The target is an Archease domain-containing protein from unclassified candidate division Zixibacteria.

Target sequence: MPYKYTDIYSTADVGMIVTGRSLNELFADAALGLTEVVVDLEGLDDGRQIDIELEADSLDDLFFIWLSEVVYHKDADSFLVKKVNVNIETVGRIKLKAELYGDTIDPLRHTLKVDVKAVTLYRLKVEQINDHWRGEAVFDL

Starting minibinder: SPKLTPEQRLALKSAILTHEHNKKGYQRAQRKALASAEPDQARLAEIRGKLAAIDEQLGIFGAMAEEDAAN

The two are predicted to dock like this:
Amino acid sequence: MPYKYTDIYSTADVGMIVTGRSLNELFADAALGLTEVVVDLEGLDDGRQIDIELEADSLDDLFFIWLSEVVYHKDADSFLVKKVNVNIETVGRIKLKAELYGDTIDPLRHTLKVDVKAVTLYRLKVEQINDHWRGEAVFDL
Amino acid sequence: SPKLTPEQRLALKSAILTHEHNKKGYQRAQRKALASAEPDQARLAEIRGKLAAIDEQLGIFGAMAEEDAAN
Repeated sequence: MPYKYTDIYSTADVGMIVTGRSLNELFADAALGLTEVVVDLEGLDDGRQIDIELEADSLDDLFFIWLSEVVYHKDADSFLVKKVNVNIETVGRIKLKAELYGDTIDPLRHTLKVDVKAVTLYRLKVEQINDHWRGEAVFDL
Repeated sequence: SPKLTPEQRLALKSAILTHEHNKKGYQRAQRKALASAEPDQARLAEIRGKLAAIDEQLGIFGAMAEEDAAN
């Protein structure tokens, strides 16, 4: 075969905008927004738990690796996020600690929609607007 | 080889970062599985397959990034 296709040639299919009154709320809701691309949240149990710790040099970098961690556990551990507790500290190097509660993918119990293959850097941004936070990300499907 | 557009360059950077992130995840999973008293051989084989596929893609992306930088 004189050619091979890679993920870089797939089209990005869905954007997401999230708002929150705090960074903690923004990141929690972003994880749920990503999950709801894949599945109806209504059908998920929250009996599984995964704990995550992340560090980054900027909020944009943290947002990318946070959402990428959600996609990773979906692919590697068949884990779908239903509920999130997040704590972000921005003094010094930015640190995130989270408890993710969710369910194992089960086509008999869950209404699966469309898969998310990856988070992209296209339009990826976290910014404070007055008294609230706004995040944007685009997902490859 | 043609120069990448700014959008293509961003997509390449995104792909590299995503695959590097996933590689770290599967390496953690591999260490955990090997530390088990009775490692799940089917799970270990799956992880090795994922790591091999990731390494193949990172090789392709790396070559594309080097070619773009040279132009």

No experiment stands behind the structures or binding outcomes here; all are computed predictions.

## Round 1: L10I+T18R+R43E

In the starting binder, L10 on helix 1 rests against target L121 and Y122, and T18 hydrogen-bonds to the backbone of target V119. From helix 2, binder R43 hydrogen-bonds to the backbone of target A76 and forms a salt bridge with target D77.

The variant is predicted to bind far less strongly than the starting design, which stays. No reliable bound arrangement emerges. Placing an acid near target D77 and crowding the backbone contact with arginine are both plausible causes, but their effects can't be separated.

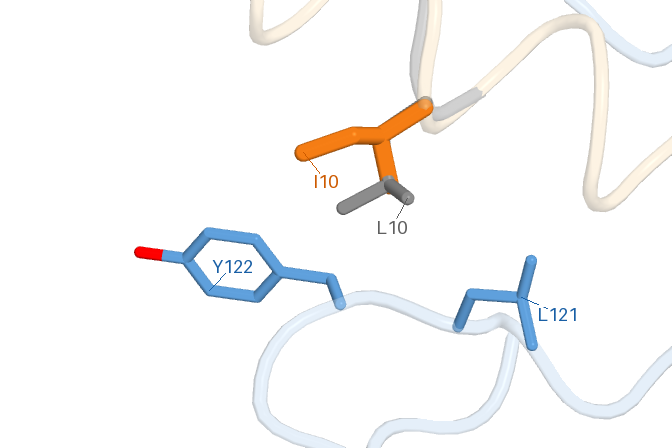
L10I by target L121 and Y122, overlaid on the earlier pose, with the old side chain gray, the new one orange and target residues blue. The close-ups each come from a single predicted structure, whose polar contacts are dashed; a bond that most other predictions lack is treated as absent in the text.

## Round 2: L10M+E56W+I60Y

Of these binder residues, only L10 has steady partners, target L121 and Y122. E56 and I60 sit on helix 2.

Modelled recognition of the target is much poorer than in the starting design, and the variant can't be placed with confidence. Methionine may fit the leucine site badly, or two bulky aromatics may disturb the binder's own packing.

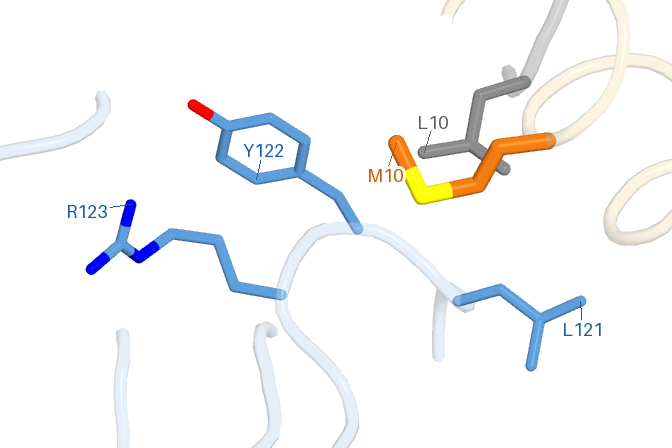
L10M beside target L121, Y122 and R123.

## Round 3: S14T

Binder S14, on helix 1, nestles against target T120 and L121 and hydrogen-bonds to the latter's backbone.

Computed against the starting design, S14T comes out negative for binding and is dropped. Threonine keeps the hydrogen bond and the contact with target T120, but loses the packing against L121. The site probably has little room for an extra methyl group, even with the hydroxyl preserved.

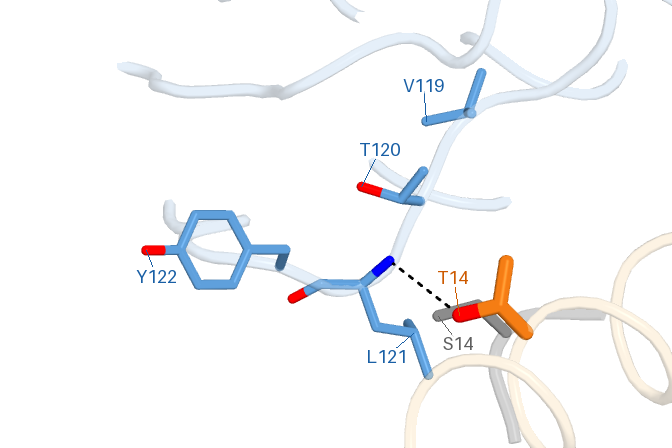
S14T with target V119, T120, L121 and Y122.

## Round 4: L12P+K13N+F61L

Binder K13 lies against target L121. Its helix 1 neighbor L12 makes no consistent contact with the target, and neither does F61 on helix 2.

This variant is expected to bind far more weakly than the starting design, and it yields no trustworthy complex. Proline is the obvious suspect, since it lacks the backbone NH that a helix relies on and lands in the main binding helix. The other swaps could also contribute.

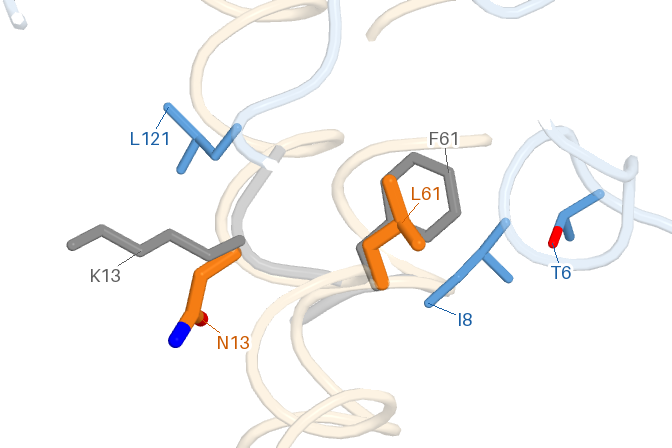
K13N and F61L overlaid on the earlier pose, with target T6, I8 and L121.

## Round 5: Y26N

Farther along helix 1, binder Y26 presses against target Y72 and A76, while its backbone hydrogen-bonds to that same tyrosine.

With Y26N, predicted recognition falls far below that of the starting design. This swap alone leaves the binder without a dependable placement. A small polar amide probably can't replace the broad packing surface of the ring.

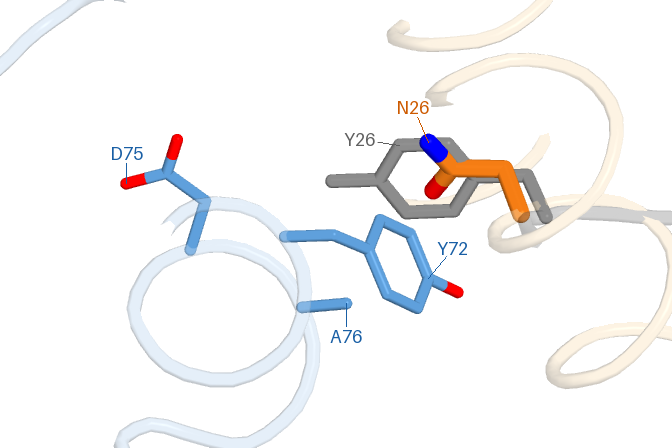
Y26N near target Y72, D75 and A76.

## Round 6: A29D+A63V+N71Q

Binder A29 on helix 1 only grazes target Y72. The binder's A63, on helix 2, and N71, at the end of the chain, have no steady target partners.

The computed outcome against the starting design is positive for binding, so all three swaps carry forward as the best design so far. D29 gains a hydrogen bond to target Y72, although it also sits near the like charge of target D77. Binder V63 and Q71 still make no lasting contact. The new bond may outweigh the repulsion, but D29 can't be given the credit when three swaps arrive together.

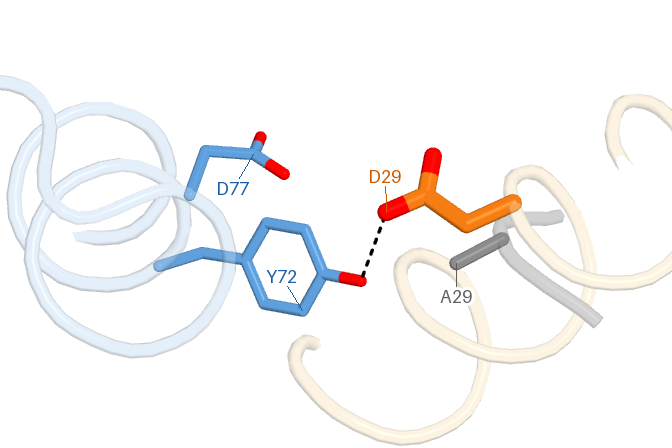
A29D with target Y72 and D77.

## Round 7: D29E

The binder's new D29 hydrogen-bonds to target Y72, close to target D77. Glutamate keeps the charge and adds a methylene.

The variant is predicted to bind far less strongly than the best design so far, so D29 stays. There is no convincing complex to inspect. One reading is that the longer side chain overshoots the hydrogen bond or brings its charge closer to the target's acid.

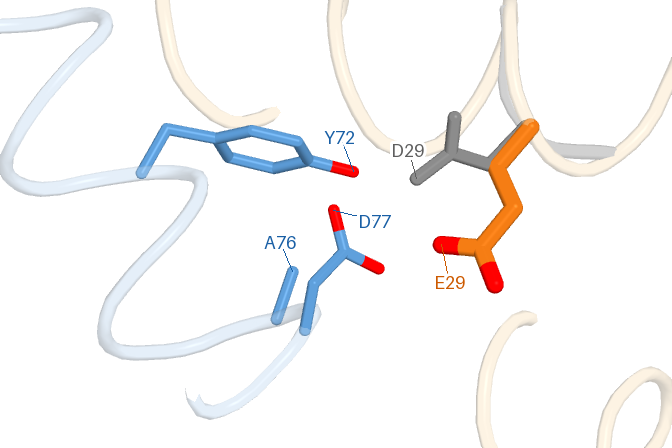
D29E overlaid on the earlier pose, near target Y72, A76 and D77.

## Round 8: L10E+L17N+Y26F

These binder positions span much of helix 1. L10 meets target L121 and Y122, L17 meets target F64 and L121, and Y26 meets target Y72 and A76.

Modelled recognition is much poorer than in the best design so far, with no settled binding mode. Making both leucines polar probably costs hydrophobic packing around target L121. Any effect of removing the binder tyrosine's hydroxyl is hidden in the combination.

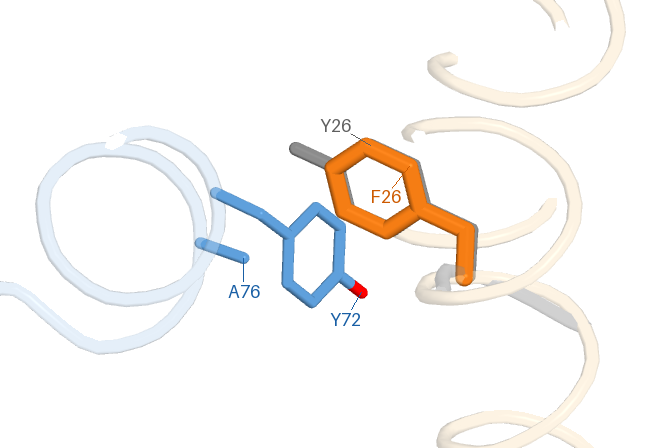
Y26F overlaid on the earlier pose, beside target Y72 and A76.

## Round 9: L10V+Y26F+R28E

Binder R28, on helix 1, forms a salt bridge with target E69. Binder L10 covers target L121 and Y122, and binder Y26 covers target Y72 and A76.

Against the best design so far, the computed result is strongly negative for binding, and the binder's position is uncertain. R28E would turn an attractive charge pair into a repulsive one, a likely cost, though the shorter valine and the missing hydroxyl may matter too.

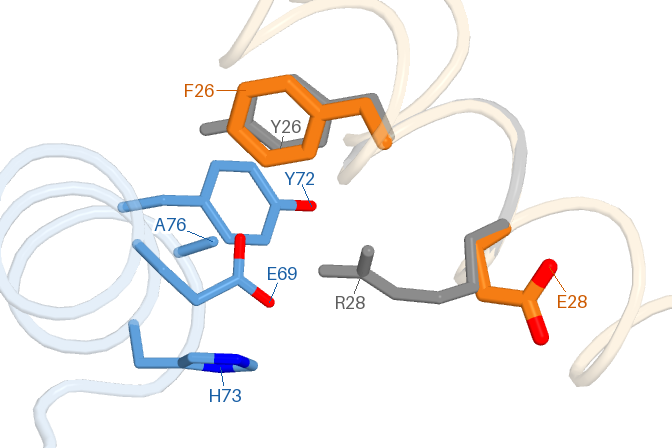
Y26F and R28E overlaid on the earlier pose, with target E69, Y72, H73 and A76.

## Round 10: L10A+L17E+H21L

Binder H21 occupies the middle of the interface, touching target I65, S68 and E69 and hydrogen-bonding to both the side chain and backbone of E69. Binder L10 and L17 share target L121 and also reach target Y122 and F64, respectively.

The variant is expected to bind much more weakly than the best design so far, and no credible arrangement appears. Leucine can't make histidine's side-chain hydrogen bonds, and glutamate would face a nonpolar patch. Either could account for the loss, perhaps compounded by trimming L10.

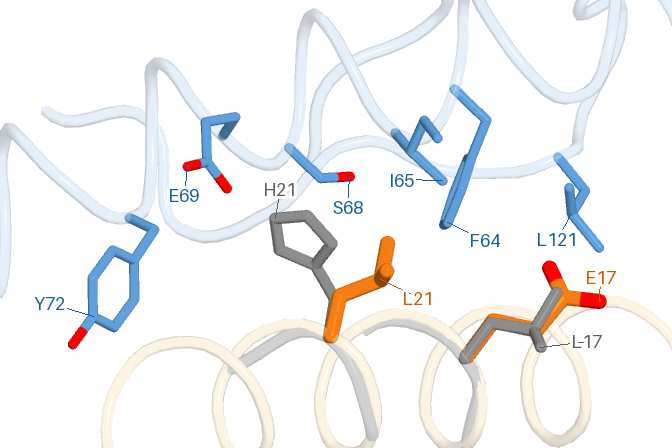
H21L and L17E overlaid on the earlier pose, with target F64, I65, S68, E69 and L121.

## Round 11: L17A

Binder L17 sits on helix 1 against target F64 and L121. Alanine cuts it back to a methyl group.

Predicted recognition improves over the best design so far, and L17A is carried forward. A17 still touches target F64 but no longer reaches L121, so the contacts alone don't explain the gain. Leucine may have been a little crowded here, with alanine letting the helix seat more comfortably while keeping the site nonpolar.

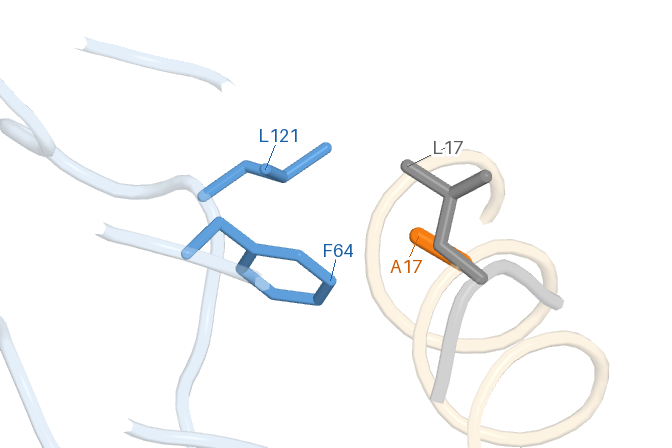
L17A beside target F64 and L121.

## Round 12: Y26W

The ring of binder Y26 leans on target Y72 and A76, and its backbone hydrogen-bonds to Y72.

Computed against the best design so far, the outcome is roughly flat for binding, and tyrosine stays. Tryptophan keeps the same packing partners and the backbone bond. Set beside Y26N, this suggests that a broad aromatic surface matters more than tyrosine's particular hydroxyl.

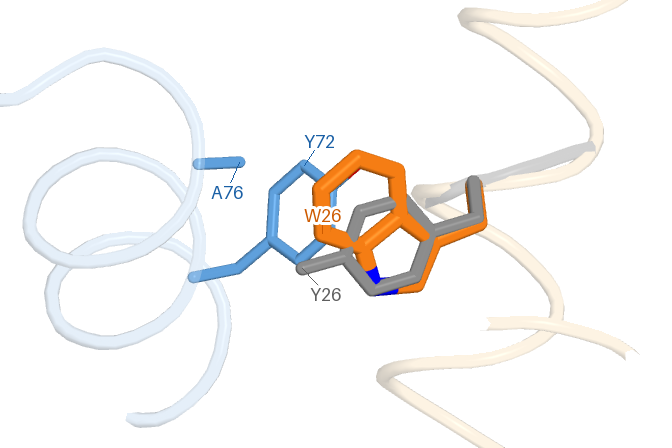
Y26W with target Y72 and A76.

## Round 13: K13D+Y26V+D29V

Binder K13 touches target L121. Binder Y26 packs against target Y72 and A76, and both its backbone and binder D29 hydrogen-bond to Y72.

The variant is predicted to bind far less strongly than the best design so far. It adopts a different pose, in which D13 has no steady contact, V26 meets target D75 and A76, and V29 rests on target Y72. Neither valine retains a hydrogen bond to that tyrosine. Weakening both ends of the binding surface at once may be what lets the helix move.

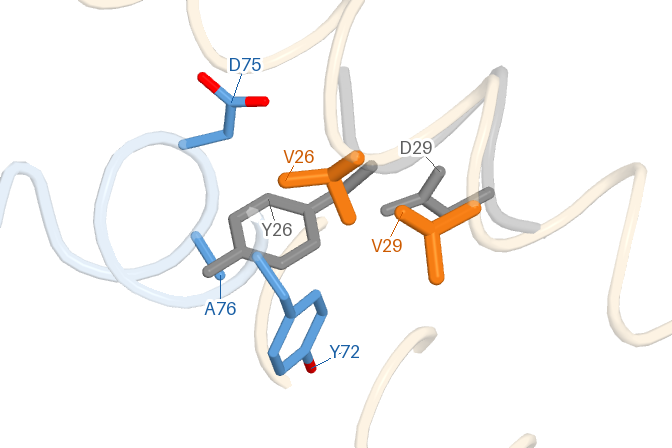
Y26V and D29V with the two binders overlaid, near target Y72, D75 and A76.

## Round 14: L10E

Here binder L10, which lies against target L121 and Y122, changes on its own.

Modelled recognition is poorer than in the best design so far, so leucine stays. Glutamate makes no steady contact, and binder S14 also loses its packing against target L121. Leucine therefore seems to cover a hydrophobic patch while holding the next turn of the helix close to the target loop.

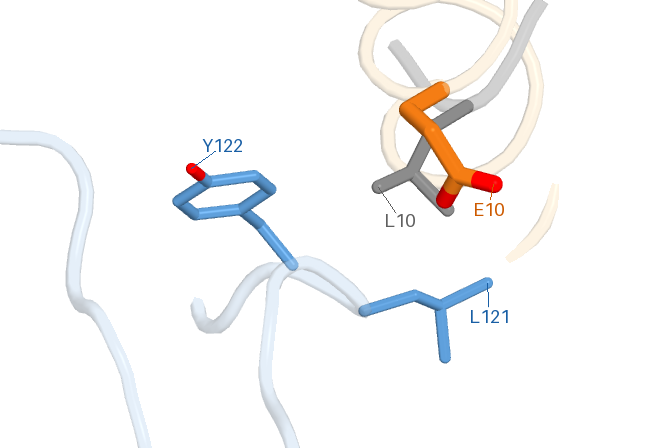
L10E beside target L121 and Y122.

## Round 15: N22M+Y26F+R43V

Binder N22, on helix 1, contacts target Y72, and binder Y26 contacts target Y72 and A76. By this stage, binder R43 only brushes target A76 and D77.

The computed comparison with the best design so far is strongly negative for binding. M22 hardly reaches target Y72, and V43 has no steady partner. F26 keeps its packing and backbone bond with target Y72 but loses A76. Looser packing around this part of the target helix is a reasonable explanation, though no single swap can be blamed.

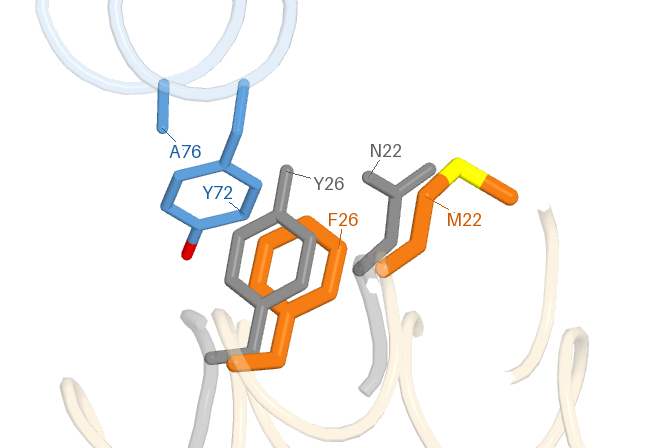
Y26F and N22M near target Y72 and A76.

## Round 16: E20Q

Binder E20 is on helix 1 but makes no consistent contact with the target.

The variant is expected to bind about as strongly as the best design so far and isn't kept. Glutamine finds no steady partner either, so the charge at this position appears to matter little to the interface.

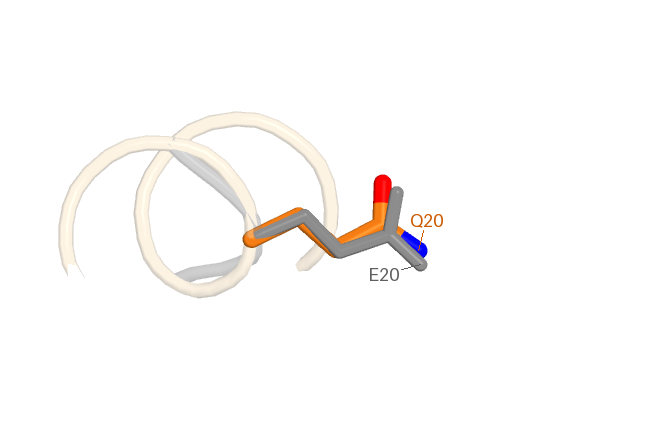
E20Q, with no target residue close enough to be drawn.

## Round 17: G25S

Binder G25, on helix 1, hydrogen-bonds to target Y72 through its backbone.

Predicted recognition is about equal to that of the best design so far, and glycine stays. Serine keeps that bond, adds one to target E69 and packs against target Y72, as binder D29 now does too. Meanwhile, binder Y26 loses its backbone bond to Y72. The gains and the loss may cancel, so check the neighbors before valuing a new hydrogen bond.

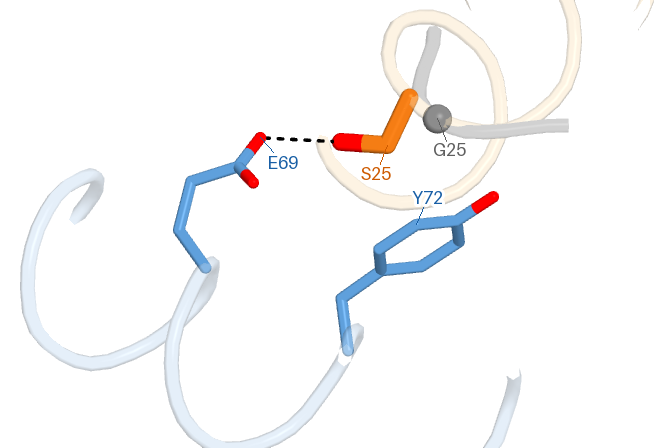
G25S with target E69 and Y72.

## Round 18: Y26I

Binder Y26 spans target Y72 and A76, with a backbone hydrogen bond to the former. Isoleucine is hydrophobic, but branched and more compact.

Computed against the best design so far, the swap is negative for binding and is dropped. I26 holds on to both interactions with target Y72 but loses A76. Hydrophobicity alone seems insufficient, as tyrosine and tryptophan reach both target residues and fare better.

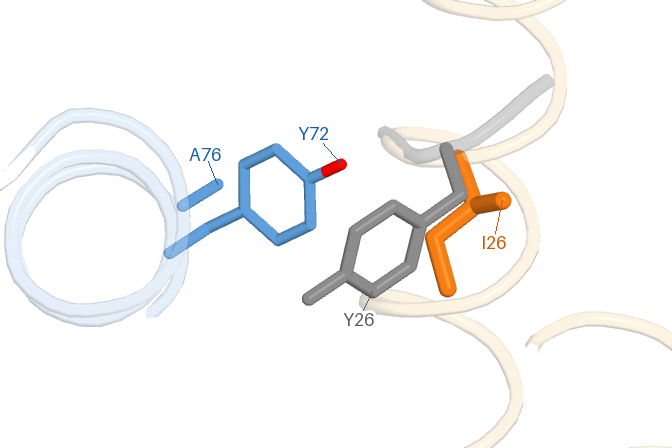
Y26I beside target Y72 and A76.

## Round 19: L10R+S14F+R43Y

Binder L10 rests on target L121 and Y122. Binder S14 fits against target T120 and L121 and bonds to the L121 backbone, while binder R43 just skims target A76 and D77.

The variant is predicted to bind far more weakly than the best design so far, and its placement is unreliable. Phenylalanine removes the hydroxyl and adds a ring where even threonine is unfavorable, so a clash is plausible. Arginine over the hydrophobic patch may add to the cost.

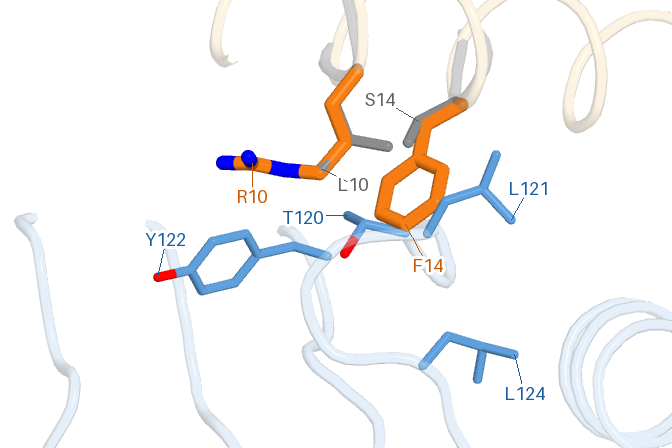
S14F and L10R overlaid on the earlier pose, with target T120, L121, Y122 and L124.

## What this target wants

The best design overall carries L17A+A29D+A63V+N71Q, from rounds 6 and 11. It is predicted to bind better than the start, with a confidently modelled interface.

Final sequence: SPKLTPEQRLALKSAIATHEHNKKGYQRDQRKALASAEPDQARLAEIRGKLAAIDEQLGIFGVMAEEDAAQ

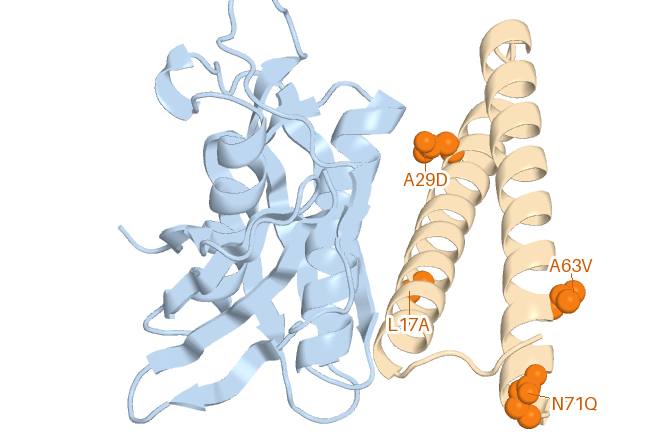
The whole final complex, with the target pale blue, the binder pale orange and side chains that differ from the start as orange spheres.

The predictions favor one binder helix lying across the target's V119 to Y122 stretch and its helical surface from F64 to D77. Against the first, they favor a hydrophobic leucine at binder position 10 and a small hydrogen-bonding serine at 14. Binder K13 adds packing and T18 bonds to the target backbone. Facing target F64, alanine at binder position 17 does better than leucine.

In the middle, binder H21 and R28 engage target E69 through hydrogen bonds and a salt bridge. Binder N22, G25, Y26 and D29 then gather around target Y72. The predictions favor a large aromatic at 26, tyrosine or tryptophan, that also reaches target A76. They accept glycine or serine at 25 and much prefer aspartate to glutamate at 29. The case for binder K13, T18, H21, N22 and R28 is less direct, since each changes only alongside other swaps.

For predicted binding, the clearest things to avoid in the binder are glutamate at 10, extra bulk at 14, a smaller nonaromatic residue at 26 and a longer acid at 29. The combined swaps also suggest caution with proline in helix 1, polar residues at 17 and charge reversal opposite target E69.